User: The target is a flavin reductase like domain-containing protein from Candidatus Bipolaricaulota: MTEIAPWKRFDEVQEQVLHGDGAFLVAMDRDGRPNAMTIGWLQLGTVWGRPVCLVLVRPSRYTHGCIEHSGAFTVNVPLGTMAKELAFCGGRSGRDTDKFAELGLRTIPGKKVPLPVLAGCAVAYECRVVAQAKLLPEGIRDAGIRAKYYPRGDFHTLFFGEIAAAWEIAP

The starting binder is a nanobody: EVQLVESGGGLVQPGRSLTLSCAASGSDFDFDIMGWYRQAPGKQRELVAAIFRSGAVYADSVKGRFTISRDNAKNSIYLQMNSLRPEDTALYYCARSPDFDAEDQYWGQGTQVTVSS

Computed backbone of the complex, before any changes:
């Protein structure tokens, strides 16, 4: 894998999340095993003068505890591939399923965080959690957003992941 | 509020076909994850098929026999069930997840499929 500037493939990454089948969010569980979750929301930008991946995860999700435990995560973007793997990881909890074993996900050890990146993806970000915040109910001004995404509460945690490295992975 | 209405269930003989339909009410759901689950008496609810924006996933027991499809203009999904077997007998539920997270799904009331001689 080849290190790239954080924003080199920005447009393609955002298109994959916006109109494709999403990306893989990977963190380590308390047993030292990697866990993958499919995400459809990813923000890339500059915060505190640092390049940041901002990901949203509900407190009830297995991955939420994994990120809090590891203090790090990777975001793995397949750019038009791995649709079945994305569907599988979105359809199951890592609490009950070893998604890596079930799917045969190929990994490359991270160079900046103690987590893998996915070899089948085209772009990967290694992220160190530098901050988190909880989305407050009173801060959601659009009634449609609240009604669609939060009818039972479980408001997302925002994890601010400083990009320690961005990778381009050959096909 | 999201509502899901299933239809198309019934009593059929083994080897025949059925098509299930699920209509979603409310706002535009073009990018939501949709799926079919089933629950036989005394069993846990299980995934039958799920459809993402660009593809579908099937349970091994139905692969090659069932096809899930999506019509975003009608806010609907369908399940074409071919070569039905008695073990396909179950209450079939439509499910909808507003993001890529199946743990936070909306459910319909279900439609009964009975495969019997």
């Amino acid at each position: 894998m080849t290190e790239i500037a954080p924003w080199k493939r920005f447009d393609e990454v955002q298109e994959q999340v916006l109109h494709g089948d999403g990306a893989f969010l990977v963190a380590m569980d308390r047993d030292g095993r990697p866990n993958a979750m499919t995400i459809g929301w990813l923000q890339l930008g500059t915060v505190w003068g640092r390049p940041v991946c901002l990901v949203l995860v509900r407190p009830s999700r297995y991955t939420h505890g994994c990120i809090e435990h590891s203090g790090a995560f990777t975001v793995n973007v397949p750019l038009g591939t791995m649709a079945k793997e994305l569907a599988f990881c979105g359809g199951r909890s890592g609490r009950d399923t070893d998604k890596f074993a079930e799917l045969g996900l190929r990994t490359i050890p991270g160079k900046k965080v103690p987590l893998p990146v996915l070899a089948g993806c085209a772009v990967a970000y290694e992220c160190r959690v530098v901050a988190q915040a909880k989305l407050l109910p009173e801060g959601i001004r659009d009634a449609g957003i609240r009604a669609k995404y939060y009818p039972r509460g479980d408001f997302h945690t925002l994890f601010f992941g400083e990009i320690a490295a961005a990778w381009e992975i050959a096909p | 509020e999201v509502q899901l209405v299933e239809s198309g269930g019934g009593l059929v003989q083994p080897g025949r076909s059925l098509t299930l339909s699920c209509a979603a009410s409310g706002s535009d759901f073009d990018f939501d994850i949709m799926g079919w689950y089933r629950q036989a008496p005394g069993k846990q609810r299980e995934l039958v098929a799920a459809i993402f924006r660009s593809g579908a996933v099937y349970a091994d027991s139905v692969k090659g026999r069932f096809t899930i499809s999506r019509d975003n203009a009608k806010n609907s999904i369908y399940l074409q069930m071919n070569s039905l077997r008695p073990e396909d007998t179950a209450l079939y539920y439509c499910a909808r997840s507003p993001d890529f997270d199946a743990e936070d799904q909306y459910w319909g009331q279900g439609t009964q499929v009975t495969v019997s001689s």

Where does it sit?

Advisor: Its CDR2 loop meets the target's Val17 to Asp21, while CDR3 stretches across the target's Thr38 to Trp41, Arg58, Arg61, Gly90 and the patch around Lys148. Numbering runs sequentially along each chain, without an antibody scheme. Every structure and binding verdict here comes from computation rather than experiment.

User: Suppose someone swaps in Gln105Leu. Is that an upgrade for binding?

Advisor: No, the prediction is more of a wash. In CDR3, Gln105 has no stable partner, and leucine only grazes the target's Arg152. The pose shifts, trading some contacts for others, and the starting design remains the current lead.

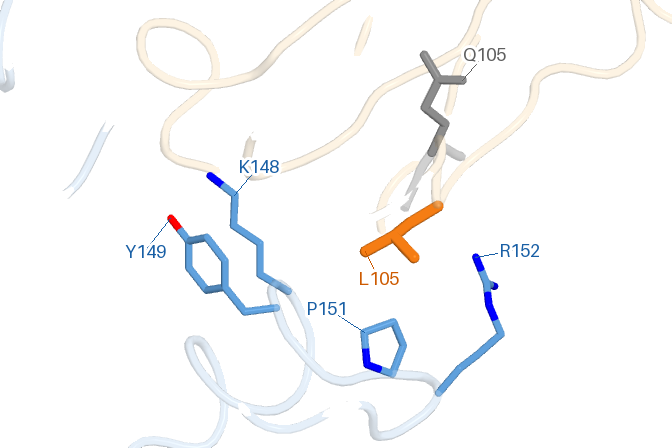
Gln105Leu is shown near the target's Pro151 and Arg152, with the old side chain gray, the new one orange and target residues blue. These views use one predicted model apiece and draw its polar contacts as dashes; the text counts only contacts that most of the models share.

User: Would a variant with Phe52Asn, Phe100Tyr and Asp101Trp outcompete the current lead?

Advisor: Plausibly not; they look evenly matched in the models. Asn52 in CDR2 and Tyr100 in CDR3 add hydrogen bonds to the target's Gly20 and Asp21. Trp101 rests against the target's Met37, Val57 and Arg61 but gives up the salt bridge to that arginine. Gains and losses may cancel, and none of the swaps is kept.

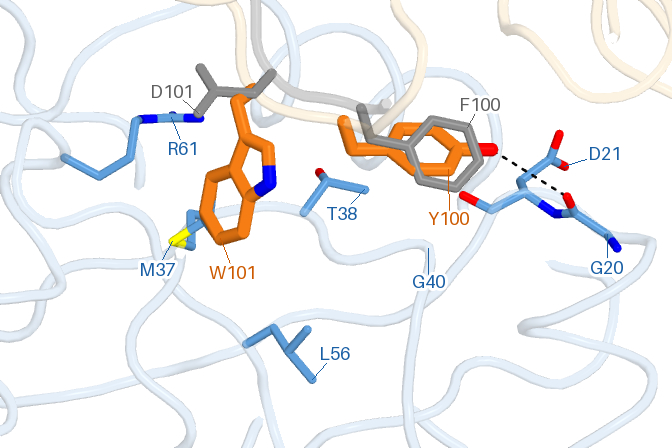
Phe100Tyr and Asp101Trp are shown with the target's Gly20, Asp21, Met37 and Arg61.

User: Which direction does affinity move with Phe29Tyr, Pro98Ala and Asp101Ser?

Advisor: Upward, by prediction, so this becomes the current lead. In CDR1, Tyr29 leans on the target's Lys148, where phenylalanine has no lasting contact. Ala98 keeps proline's contacts with the target's Lys148 and Tyr149, and Ser101 replaces the salt bridge to the target's Arg61 with a hydrogen bond. That lysine also loses both an attraction to the binder's Asp32 and a repulsion from its Arg96. No single swap can take the credit.

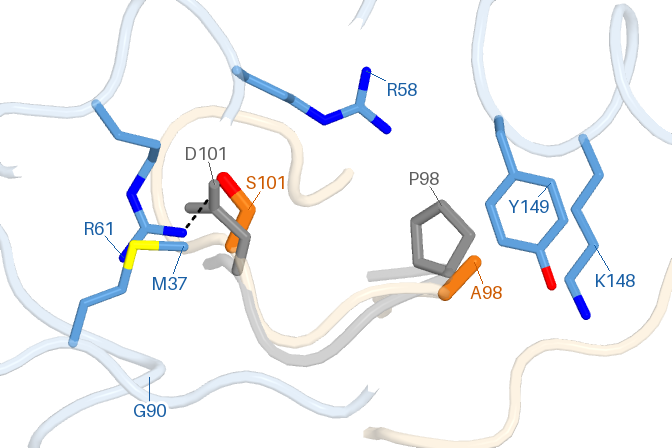
Asp101Ser and Pro98Ala are shown with the target's Arg61, Lys148 and Tyr149.

User: True or false: Phe100Pro would cost the binder some binding.

Advisor: False; it gains predicted binding and is carried forward. Proline keeps contact with the target's Asp21 and Gly40 while letting go of Thr38. Nearby, the binder's Glu103 takes over from Asp99 in pairing with the target's Arg58. Proline restricts the backbone, so it may favor a CDR3 shape that suits this surface.

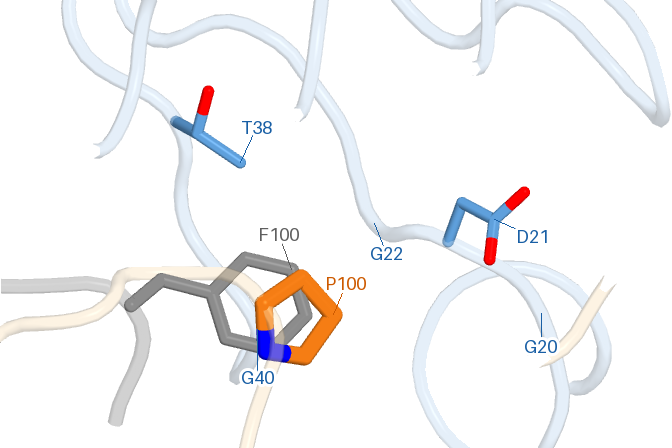
Phe100Pro is shown with the target's Asp21, Thr38 and Gly40.

User: Claim: a variant with Phe52Asp and Tyr106Phe binds about as well as the current lead. True or false?

Advisor: False; it is predicted to bind far worse and is dropped. In the current lead, Phe52 lies against the target's Asp21, Leu86 and Ala87, while Tyr106 in CDR3 only brushes the target. The variant has no reliable placement to inspect. An acid beside the target's Asp21 could be repelled, though this trial cannot separate the swaps.

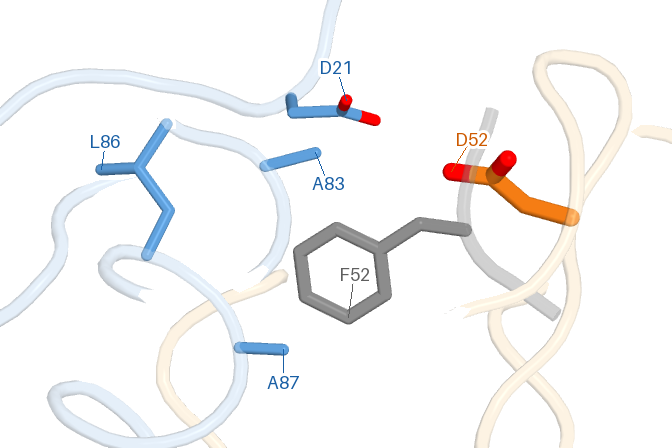
Phe52Asp is laid onto the earlier design's pose beside the target's Asp21, Leu86 and Ala87.

User: Suppose Arg53Ser and Ala98Tyr go in. Is that an upgrade?

Advisor: No, a large predicted downgrade, so neither stays. Arg53 in CDR2 hydrogen-bonds to the backbone of the target's Val17 and Gly20, which serine is probably too short to match. Tyrosine may also crowd Ala98's spot against the target's Lys148 and Tyr149. Both ideas are inferences, since the variant's pose is too uncertain to read.

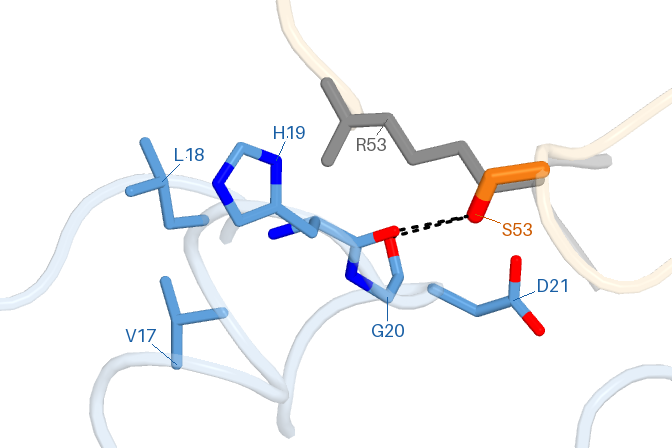
Arg53Ser is shown with the target's Val17 through Asp21.

User: Would Phe52Leu with Glu103Asp outcompete the current lead?

Advisor: Yes, the prediction is that it would, and both are kept. Leu52 holds on to the target's Asp21 and Ala87, exchanging Leu86 for Ala83. Asp103 preserves the salt bridges to the target's Arg58 and Arg61 but loses a hydrogen bond to His156. Both swaps keep their general chemistry in a smaller side chain, and either may improve the fit.

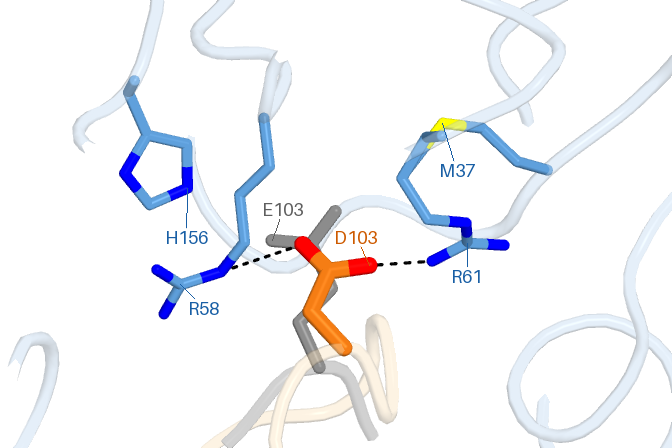
Glu103Asp is shown with the target's Arg58, Arg61 and His156.

User: Which way does affinity move with Asp99Gln and Tyr106Ser?

Advisor: Downward in the prediction, so the current lead stands. Gln99 stays against the target's Trp41 and adds a hydrogen bond to the Gly40 backbone. Ser106 loses tyrosine's light touch on the target's Pro151 and Arg152. The binder's Ser101 and Asp104 also lose their bonds to the target's Arg61 and Arg152, respectively, so disturbance along CDR3 may outweigh the gains.

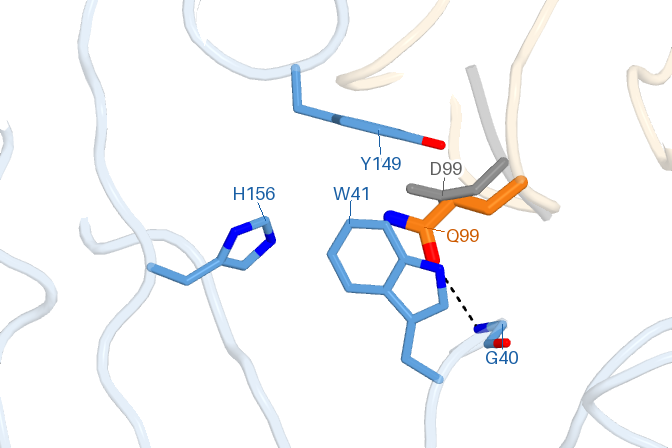
Asp99Gln is shown with the target's Gly40 and Trp41.

User: True or false: Asp28Glu, Gln105Arg and Tyr106His together would cost some binding.

Advisor: False; predicted binding is retained, but without a gain the swaps are left behind. Position 28 in CDR1 stays out of contact, Arg105 hydrogen-bonds to the backbone of the target's Gly90, and His106 finds no partner. The salt bridge from the binder's Asp104 to the target's Arg152 disappears here too, suggesting that its loss can be tolerated.

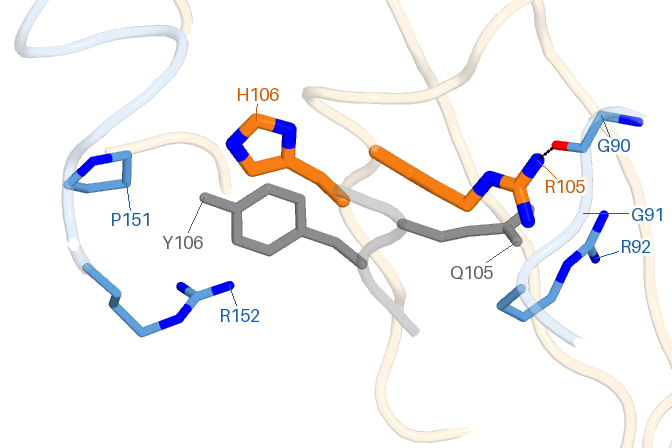
Gln105Arg and Tyr106His are shown with the target's Gly90, Pro151 and Arg152.

User: Claim: a variant with Arg53Leu, Asp99Asn and Ser101Gln binds about as well as the current lead. True or false?

Advisor: False; its computed binding is far worse, and it is discarded. Leu53 merely skims the target's Leu18 to Asp21, and its side chain cannot donate arginine's hydrogen bonds. Asn99 still meets the target's Trp41, and Gln101 reaches the target's Met37, Ile39 and Leu56. Losing Arg53 is a likely cause, though it is not isolated.

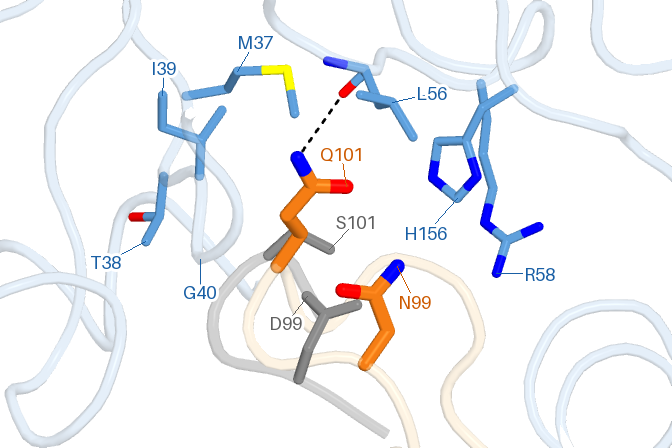
Ser101Gln and Asp99Asn are shown with the target's Met37, Ile39, Gly40 and Leu56.

User: Suppose someone swaps in Asp28Thr and Ala102Gly. Would that be an upgrade?

Advisor: No, a steep downgrade in the models, and neither is kept. Ala102 in CDR3 sits on the target's Gly90, whereas glycine makes only glancing contacts. Thr28 gains a backbone hydrogen bond to the target's Lys148, but the pose moves and the binder's Ala98 leaves that patch. Glycine may loosen the loop, although either swap could drive the shift.

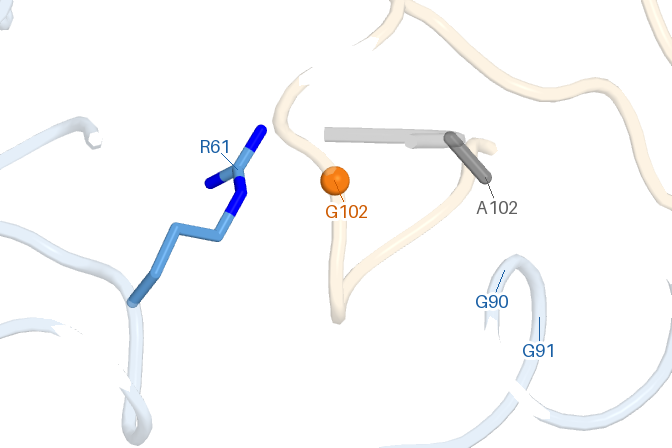
Ala102Gly is shown with the target's Arg61, Gly90 and Gly91.

User: Would Ser101Gln with Asp103Glu outcompete the current lead?

Advisor: No, it is expected to lose, so both are dropped. Gln101 adds hydrogen bonds to the target's Leu56, Arg58 and His156. However, Glu103 pairs with the target's Arg95 instead of Arg58 and Arg61. Glutamate reaches both in an earlier design, so the larger neighbor at 101 may be displacing it.

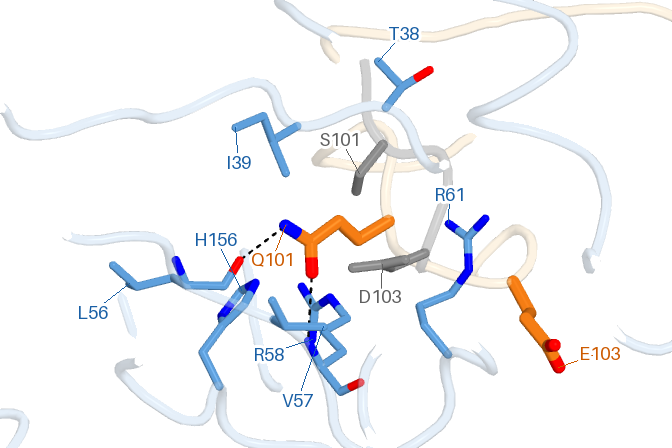
Ser101Gln and Asp103Glu are shown with the target's Leu56, Arg58, Arg61 and His156.

User: Which direction does affinity move with Asp32Ala?

Advisor: Nowhere; predicted affinity stays put, as does the current lead. In this design, neither side chain at this CDR1 position holds a contact with the target, which probably explains why the charge is dispensable.

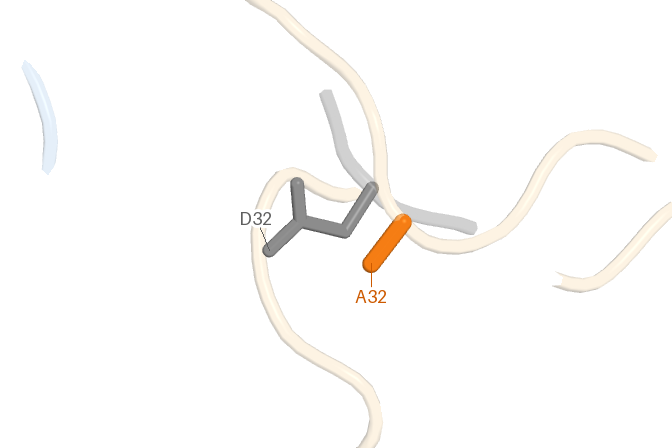
Asp32Ala is shown with no target residue close enough to draw.

User: True or false: Ala56Thr with Pro100Phe would cost some binding.

Advisor: True, much of the predicted binding is lost, and the pair is set aside. Position 56 in CDR2 has no stable contact either way. Phe100 regains the target's Thr38, but the binder's Ala102 comes off the target's Gly90, and Asp103 no longer rests on the target's Arg58. The ring may be gaining contact at its neighbors' expense.

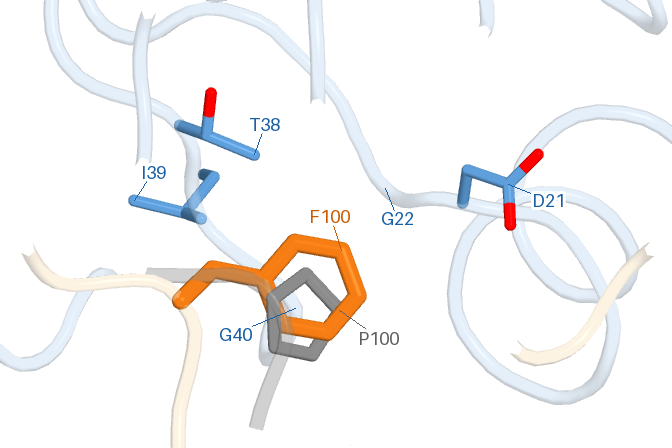
Pro100Phe is shown with the target's Asp21, Thr38 and Gly40.

User: Claim: a variant with Tyr58Phe and Ser101Trp and the current lead bind about equally. True or false?

Advisor: False; the variant is modelled as far weaker and goes no further. Either ring at the binder's position 58, in CDR2, just grazes the target's Lys84. Trp101 loses the backbone hydrogen bond to the target's Arg61 and instead meets the target's Asp21, Thr38, Leu86, Ala87 and Gly90. Tryptophan is tolerated in the earlier combination with Asn52 and Tyr100, so any penalty for its bulk seems to depend on its surroundings.

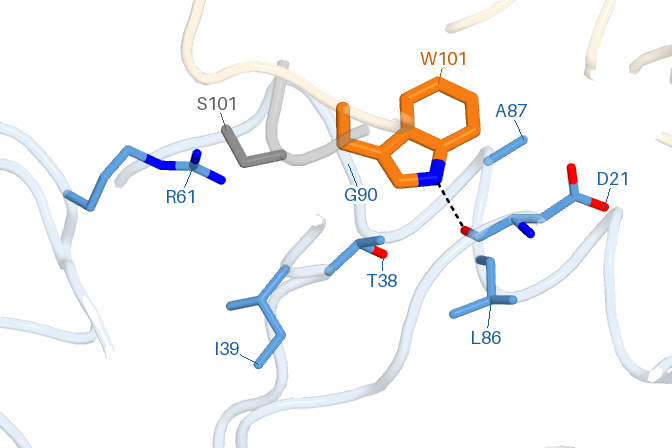
Ser101Trp is shown with the target's Asp21, Thr38, Arg61 and Leu86.

User: Suppose Asp28Lys and Ala98Gly go in. Is that an upgrade?

Advisor: No, a predicted downgrade, leaving the current lead in place. Lys28 brings a like charge within brushing distance of the target's Lys148. Gly98 loses alanine's hold on the target's Lys148 and Tyr149, suggesting that even a methyl group is useful there, though both swaps may contribute.

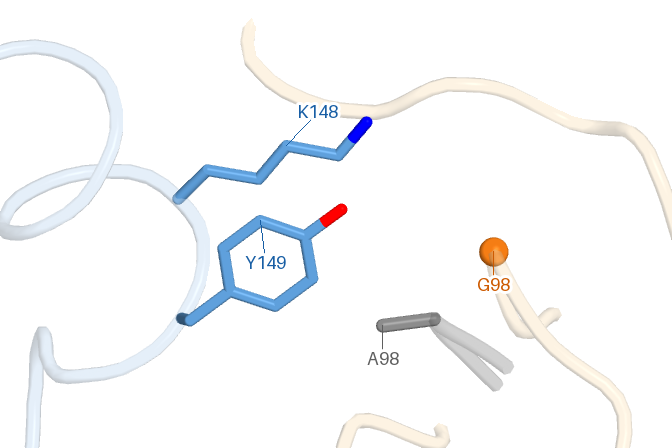
Ala98Gly is shown with the target's Lys148 and Tyr149.

User: Would Pro100Phe alone outcompete the current lead?

Advisor: No, it is predicted to lose, so proline stays. Phenylalanine again reaches the target's Thr38, but the binder's Ser101 loses its bond to the target's Arg61, and Asp103 its salt bridge to the target's Arg58. This supports the idea that proline positions the loop. The earlier pairing with Ala56Thr fares worse still, for reasons the contacts leave unclear.

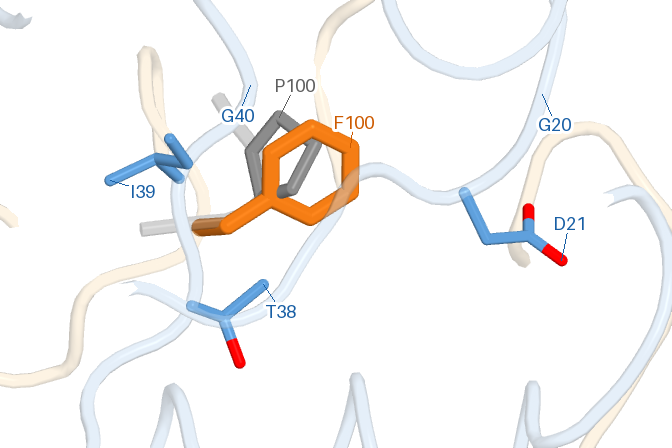
Pro100Phe is shown with the target's Gly20, Asp21 and Thr38 through Gly40.

User: Which direction does affinity move with Ala98Val and Tyr106Phe?

Advisor: Upward, as computed, making this the current lead. Val98 offers more nonpolar surface to the target's Lys148 and Tyr149, while Phe106 settles onto the target's Pro151 and Arg152, which tyrosine only skims. The binder's Ser101 and Gln105 add backbone hydrogen bonds to the target's Gly91 and Arg152, respectively. Either swap may be responsible, but Phe106's presence here points toward Asp52 as the trouble in their earlier pairing.

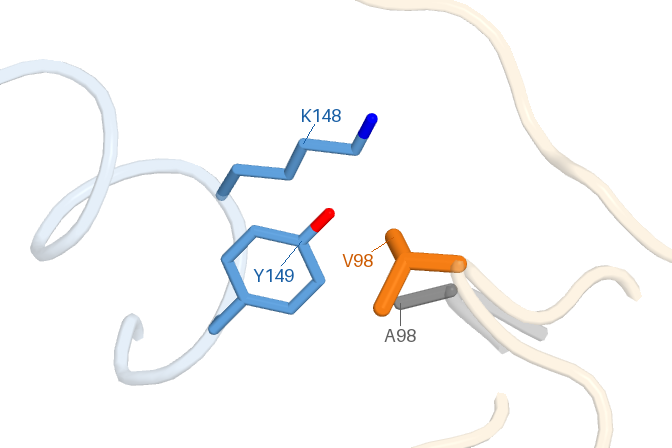
Ala98Val is shown with the target's Lys148 and Tyr149.

User: Which design comes out best overall?

Advisor: That one, which is predicted to bind far better than the start. It carries Phe29Tyr, Phe52Leu, Pro98Val, Phe100Pro, Asp101Ser, Glu103Asp and Tyr106Phe, and its interface is modelled with confidence.

Its sequence is: EVQLVESGGGLVQPGRSLTLSCAASGSDYDFDIMGWYRQAPGKQRELVAAILRSGAVYADSVKGRFTISRDNAKNSIYLQMNSLRPEDTALYYCARSVDPSADDQFWGQGTQVTVSS

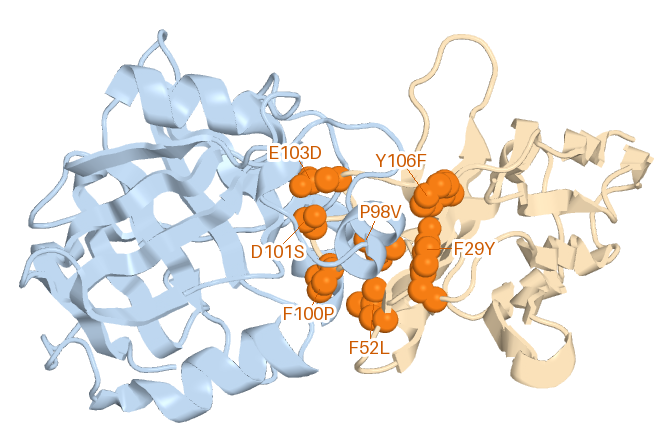
The whole complex is shown with the target pale blue, the binder pale orange and side chains that differ from the start as orange spheres.

User: What does this target want from a binder?

Advisor: In CDR2, the predictions favor Arg53 bonding to the backbone of the target's Val17 and Gly20, Ser54 bonding to the target's Asp21, and leucine at 52 against the target's Ala83 and Ala87.

In CDR3, they favor proline at 100, the best isolated preference, followed by small Ser101 and Ala102 and an acid at 103 that reaches the target's Arg58 and Arg61. The target's Lys148 to Arg152 stretch suits a compact nonpolar side chain at the binder's position 98, with aromatic rings at 29 and 106.

Mostly on the evidence of combined swaps, the predictions argue against an acid at 52, replacing Arg53, glycine at 98 or 102, tyrosine at 98, and large residues at 101 beside Pro100. They favor keeping CDR3 seated as a whole over adding contacts at one position.